User: What is the target, and where does the binder sit?

Expert: It is a plasmid stabilization system protein from candidate phyla bacteria. The binder, a nanobody, sits on a mostly helical surface where hydrophobic side chains lie among charged ones.

User: Here is the target: MELRFRESAVVDVRTFVTSYIEGFFELYSDTGIWSEDAILQNVFSNGEKLFRDLYDAIEMQLSGSRVLGRKKLDRGWYECRFRSGTRLIIVYYSEDKKARIRWIESMHIERKPIIF

And the starting nanobody: QVQLQESGGGLVQAGGSLRLTCALSERDVYDLLMGWFRQPPGKEREFVASLIVDIGRTHYTDSVKGRFTISRDNAENTLYLQMNSLKTEDTAVYYCAALVLSMKPPVDIPHYWGQGTQVTVSS

Co-folded model of the target and the binder:
Amino acid sequence: MELRFRESAVVDVRTFVTSYIEGFFELYSDTGIWSEDAILQNVFSNGEKLFRDLYDAIEMQLSGSRVLGRKKLDRGWYECRFRSGTRLIIVYYSEDKKARIRWIESMHIERKPIIF
Amino acid sequence: QVQLQESGGGLVQAGGSLRLTCALSERDVYDLLMGWFRQPPGKEREFVASLIVDIGRTHYTDSVKGRFTISRDNAENTLYLQMNSLKTEDTAVYYCAALVLSMKPPVDIPHYWGQGTQVTVSS
């Protein structure tokens, strides 16, 4: 099945990334251990690497012909719950079986403190 | 493919002003975080300013607070750095940087750097 993201799922990813960056500032900027410069340089230098694992986990769980452990919801949607490392991910998706497309409709990505 | 192009660098006297521009050539990407870095002569690249695009939050390194202002034109997808009250220690190659979300399959979050623009502040 081909994976595609609805605009609502794109917004969920953007919201997660924003919360991730803000959470990093909230956790570390007041401690004196990490300057804002170091936090932002780390995010800029490692942003692609840091979020690649999220995409790989979604692709591993949802790109196959069958999604094991899915829960059927109302209105023809499904829920899939899995972990990427320690982070819980919940994906809500629908299927267009004629087109062989699995539409990712929305996501919840567990927010956790960033620990170096 | 996303590309960043800086412009607006040059030679200026101390106390002067410059405005750097970073044009993001984009298709089907969403800006998450944008910023400016600089590399002074003989030094490592260092953070200058950043903007979290969704919420408009800005951050500045201490040495530029009150003198530099980062801003973005959402309609033109252009990042600016207004540099006022320039000092000789501001002399550096300035780089634009962006963390973006590409929603074309495969979906990813790439990180891009510009080519750099020279800023030289003379006494």

How are edits judged?

Expert: Each candidate is compared with the baseline, the best design so far. All structures and binding changes are computed, not measured. Numbering is sequential along each chain, with no antibody scheme.

User: What do Y30I and L101P do together?

Expert: Computed binding goes down. Binder Y30, in CDR1, hydrogen-bonds to target E7 and rests against V10 and R14, while L101, in CDR3, touches target V13. The candidate has no reliable pose, so its contacts are unknown and neither edit can be singled out.

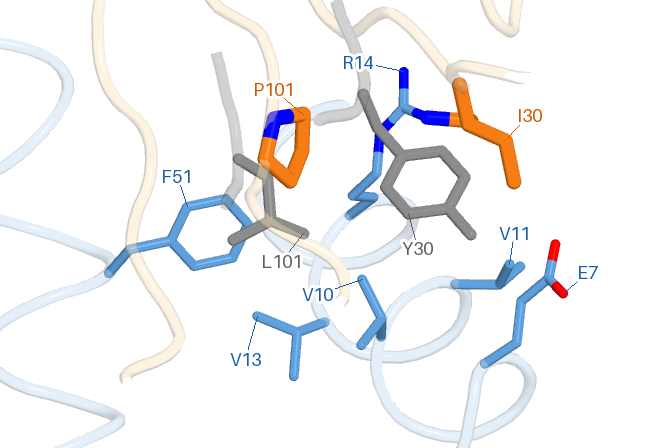
Y30I and L101P near target E7, V10, V13 and R14, with old side chains gray, new ones orange and target residues blue. Dashes in these pictures mark polar contacts in a single prediction; the description keeps to bonds found in a majority of the models.

User: And L101I?

Expert: Predicted binding is essentially unchanged. Isoleucine meets target V13 just as leucine does, so either shape seems to fit. The baseline keeps leucine.

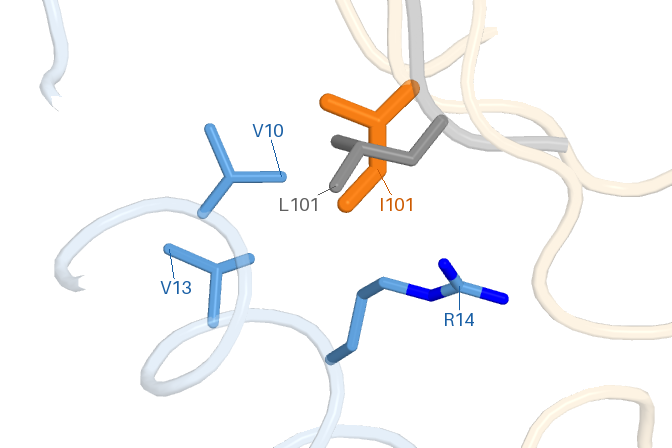
L101I beside target V10, V13 and R14.

User: How about G35R with L99N?

Expert: The predicted effect is strongly negative. Binder G35, in CDR1, has no consistent target contact, and L99, in CDR3, only grazes target V43, F44 and E48. Added bulk or polarity may suit this largely hydrophobic area poorly, but the new pose is too uncertain to tell.

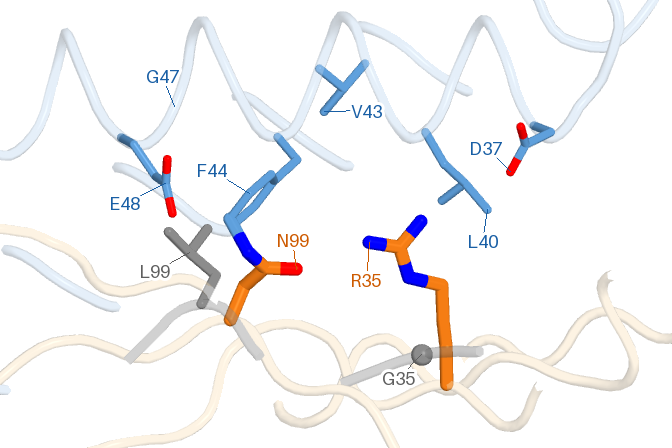
G35R and L99N near target L40, V43, F44 and E48.

User: What does H111T do in CDR3?

Expert: It is predicted to improve binding. Like histidine, threonine lies against target F44, but it adds a hydrogen bond to that residue's backbone. Binder I109 also gains a backbone hydrogen bond with target E48, and R57 reaches target F25. A smaller side chain may let the loop settle closer. H111T joins the baseline.

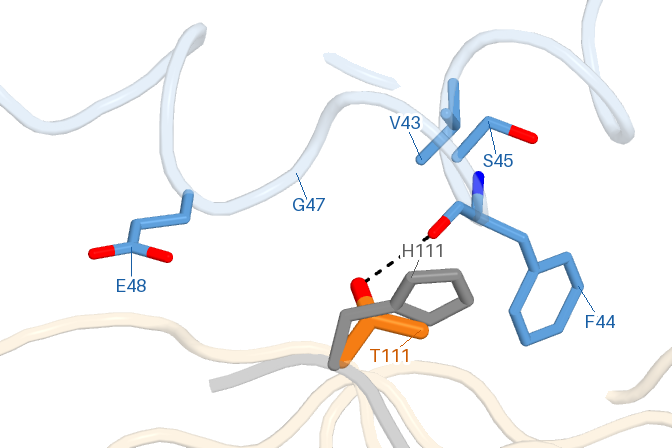
H111T beside target F44 and E48.

User: What about L99P?

Expert: It scores below the baseline. Leucine now touches target G47, whereas proline touches F44. Despite gains elsewhere, binder L33 loses target L40 and V43, suggesting that proline's rigid ring disturbs nearby packing.

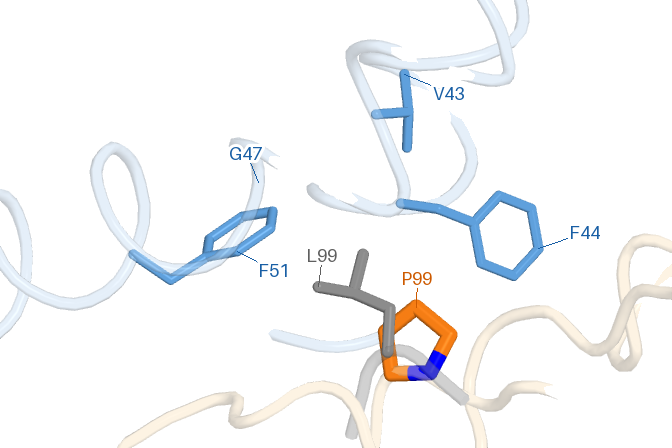
L99P near target F44 and G47.

User: And V107A, also in CDR3?

Expert: Computed binding holds about level. Valine touches target F5 and Y55, and alanine retains only Y55, so the F5 contact appears dispensable here. Valine stays.

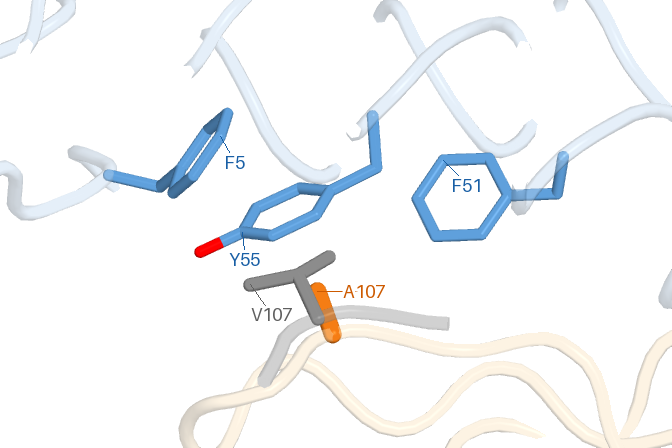
V107A near target F5 and Y55.

User: How does I109L fare?

Expert: This candidate is expected to be a stronger binder. Leucine keeps the CDR3 contact with target F51 and adds V17, though the backbone bond to E48 disappears. Binder L101 also reaches F51. Branching farther from the backbone probably fits this hydrophobic patch better, and the edit is carried forward.

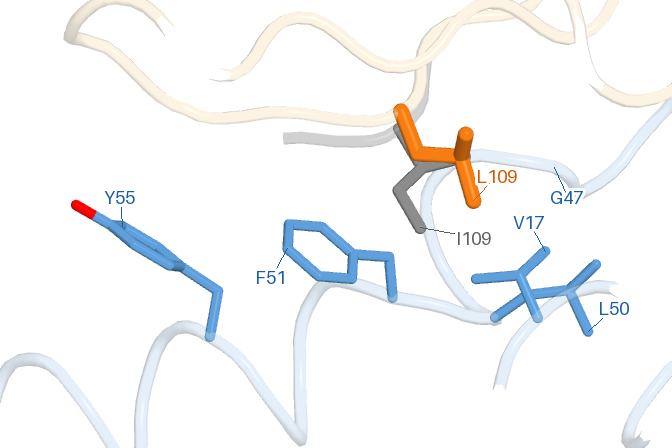
I109L beside target V17 and F51.

User: What happens with M103H?

Expert: The predicted effect is negative. Methionine extends from CDR3 to target F5 and V10, while histidine merely brushes V10. Binder L101 and V107 also lose target F51. A stiff, polar ring seems a poor substitute for a flexible, oily chain.

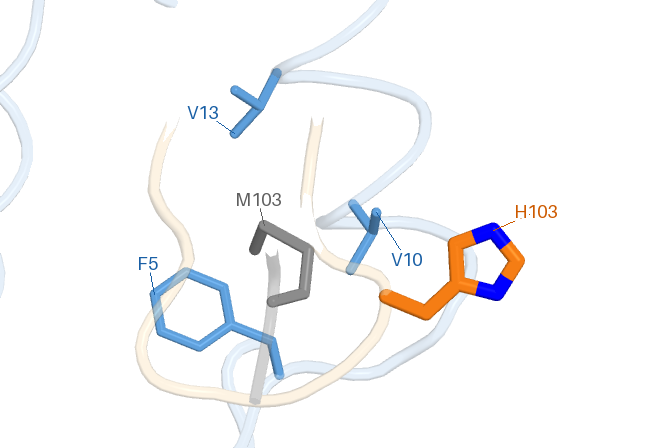
M103H near target F5 and V10.

User: And V107L?

Expert: It is predicted to impair binding. Valine now rests on target F51 and Y55; leucine keeps F51 but trades Y55 for F5. Binder Y30 also loses its hydrogen bond to target E7. Since alanine is tolerated, extra bulk or the loss of Y55 may be responsible.

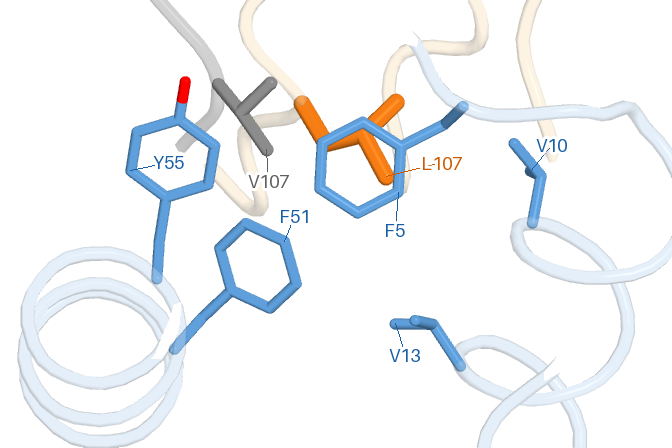
V107L among target F5, F51 and Y55.

User: What about P110Q?

Expert: Computed binding goes up. Both residues only skim target E48, so direct contact does not explain it. The neighboring binder T111 gains a backbone hydrogen bond to E48, perhaps because removing proline frees CDR3 to adjust. The baseline takes Q110.

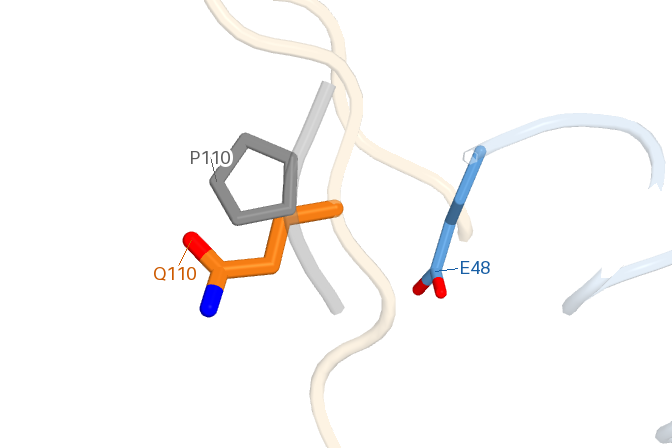
P110Q near target E48.

User: How do A97T and T111S do together?

Expert: The pair scores above the baseline, and both are kept. These CDR3 positions still touch target F44, and serine preserves threonine's side-chain and backbone hydrogen bonds to target E48. Binder L99 gains target I21 and M103 gains V13, while Y30 loses its bond to E7. Packing may be subtly better, but neither edit can be credited alone.

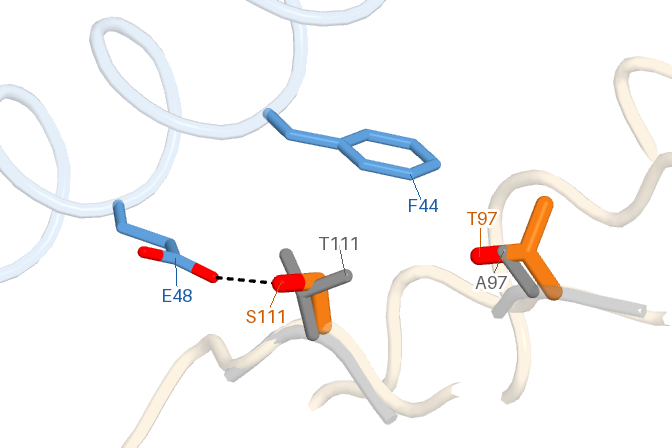
A97T and T111S beside target F44 and E48.

User: And M103Y?

Expert: Computed binding goes down sharply. Methionine now spans target F5, V10 and V13, but tyrosine reaches only V10, and binder L101 loses target F51. As with histidine, a ring seems unable to follow this surface.

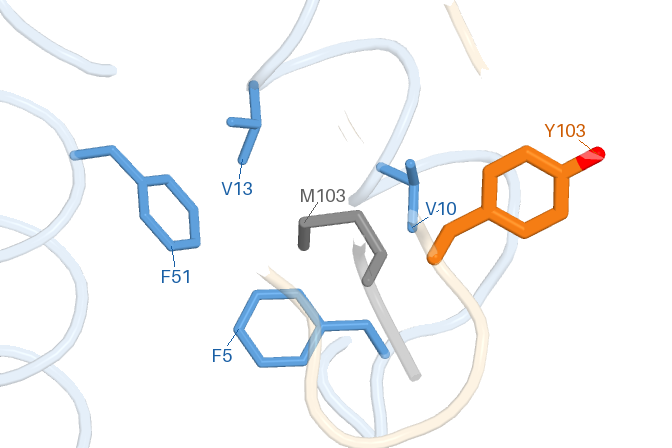
M103Y near target F5, V10 and V13.

User: What does L32F do in CDR1?

Expert: The candidate is expected to be a much weaker binder. Phenylalanine keeps leucine's contacts with target R14 and V17 and even adds I21. However, binder I55 loses target T18 and L101 loses V13, so the larger ring may push neighboring loops out of place.

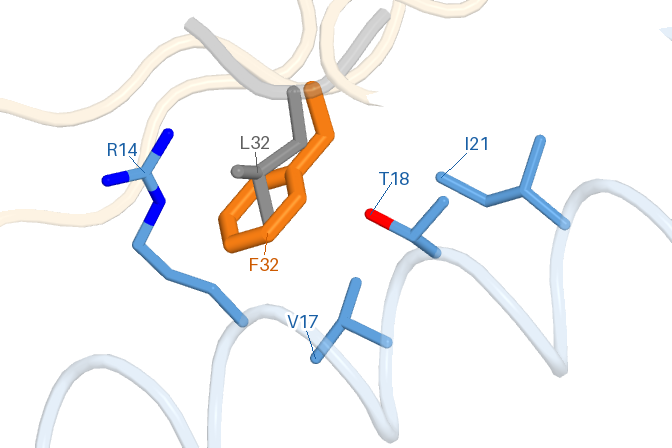
L32F beside target R14, V17 and I21.

User: How about Y30A?

Expert: It is predicted to impair binding greatly. Tyrosine covers target V10 and R14, whereas alanine touches only R14, and binder I55 loses target T18. The E7 hydrogen bond is already absent from this baseline, so the ring's packing is probably what matters.

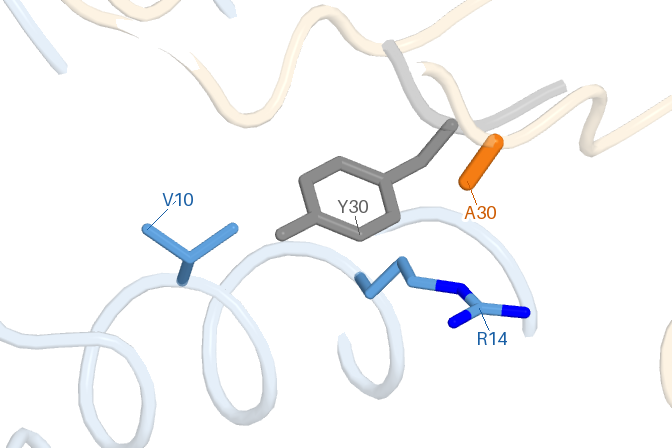
Y30A near target V10 and R14.

User: And L99H?

Expert: This scores below the baseline. Leucine now bridges target I21 and F44; histidine keeps F44 but exchanges I21 for E48. Leucine's hydrophobic reach seems to suit this spot better than either histidine or proline.

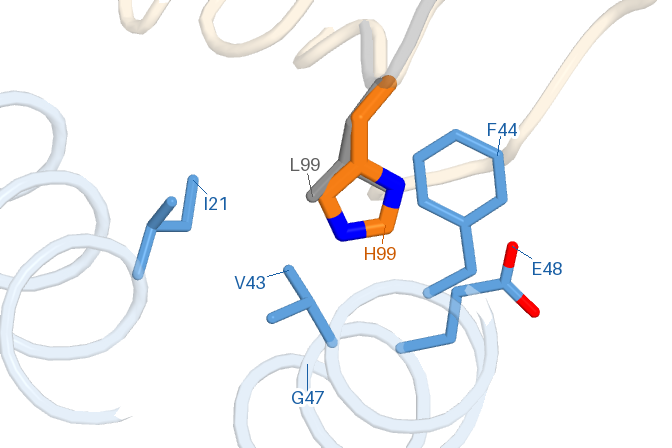
L99H near target I21, F44 and E48.

User: What happens with Q110R?

Expert: The predicted effect is about neutral. Glutamine hardly meets target E48, and arginine puts its positive charge near the likewise positive target R52. With little apparent cost or benefit, Q110 stays.

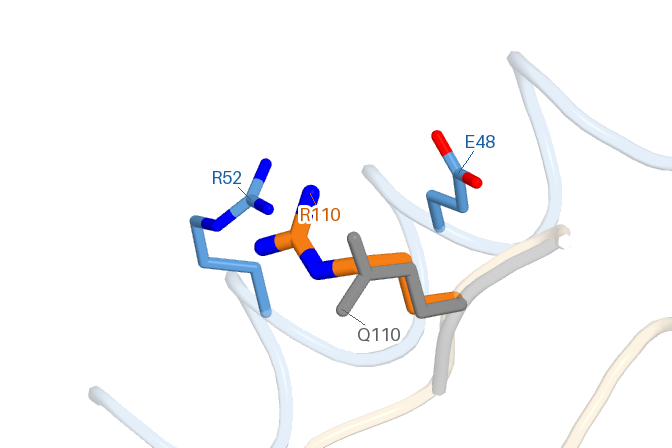
Q110R near target E48 and R52.

User: What about H59V in CDR2?

Expert: It scores far below the baseline. Valine retains histidine's contact with target F25 and adds E36, but binder R57 loses its salt bridge to target E26. The histidine ring may cover F25 better and help position that arginine.

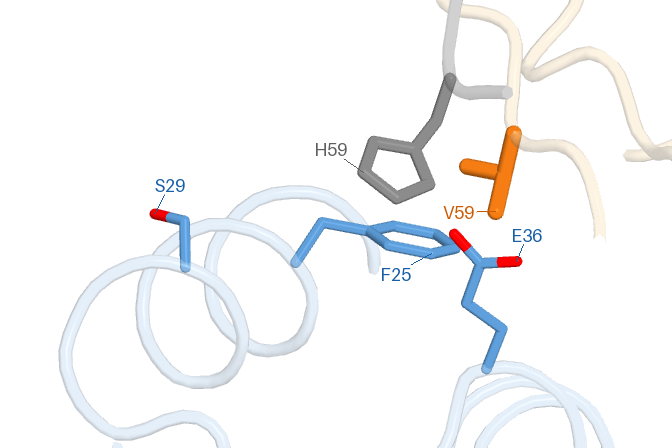
H59V near target F25 and E36.

User: And L32N?

Expert: Computed binding goes down. Leucine lies against target R14 and V17, while asparagine holds only V17, although binder D54 gains a hydrogen bond to target T18. Taken with phenylalanine, this suggests the position needs a medium-sized hydrophobic side chain.

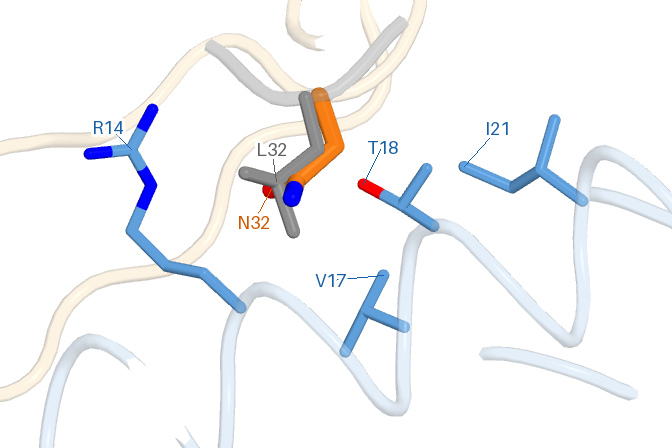
L32N beside target R14 and V17.

User: Which design is best overall?

Expert: The one carrying A97T, I109L, P110Q and H111S, the last by way of threonine. It scores far above the start, with a confidently predicted interface.

Its sequence is: QVQLQESGGGLVQAGGSLRLTCALSERDVYDLLMGWFRQPPGKEREFVASLIVDIGRTHYTDSVKGRFTISRDNAENTLYLQMNSLKTEDTAVYYCTALVLSMKPPVDLQSYWGQGTQVTVSS

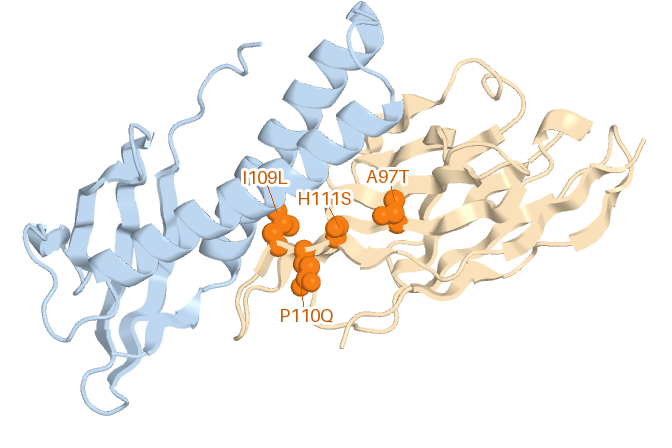
The whole final complex, with the target pale blue, the binder pale orange and side chains that differ from the start as orange spheres.

User: What does this target want from a binder?

Expert: The predictions favor closely fitted hydrophobic side chains. In CDR3, binder L99 bridges target I21 and F44, flexible M103 covers F5, V10 and V13, and L109 meets V17 and F51. Position 101 accepts leucine or isoleucine against target V13, and 107 prefers something small against Y55. A short hydroxyl side chain at 111 bonds to target E48, alongside a non-proline residue at 110.

In CDR1, they favor tyrosine at 30 over target V10 and R14, and leucine at 32 against R14 and V17. In CDR2, they favor histidine at 59 on target F25. Binder D54 forms a salt bridge with target R14, and R57 with E22 and E26, though neither is tested by an edit.

The predictions argue against rings at 103, proline or histidine at 99, extra bulk at 32 or 107, a polar residue at 32, and shrinking 30 or 59. An added contact can still accompany weaker predicted binding when neighboring contacts are lost.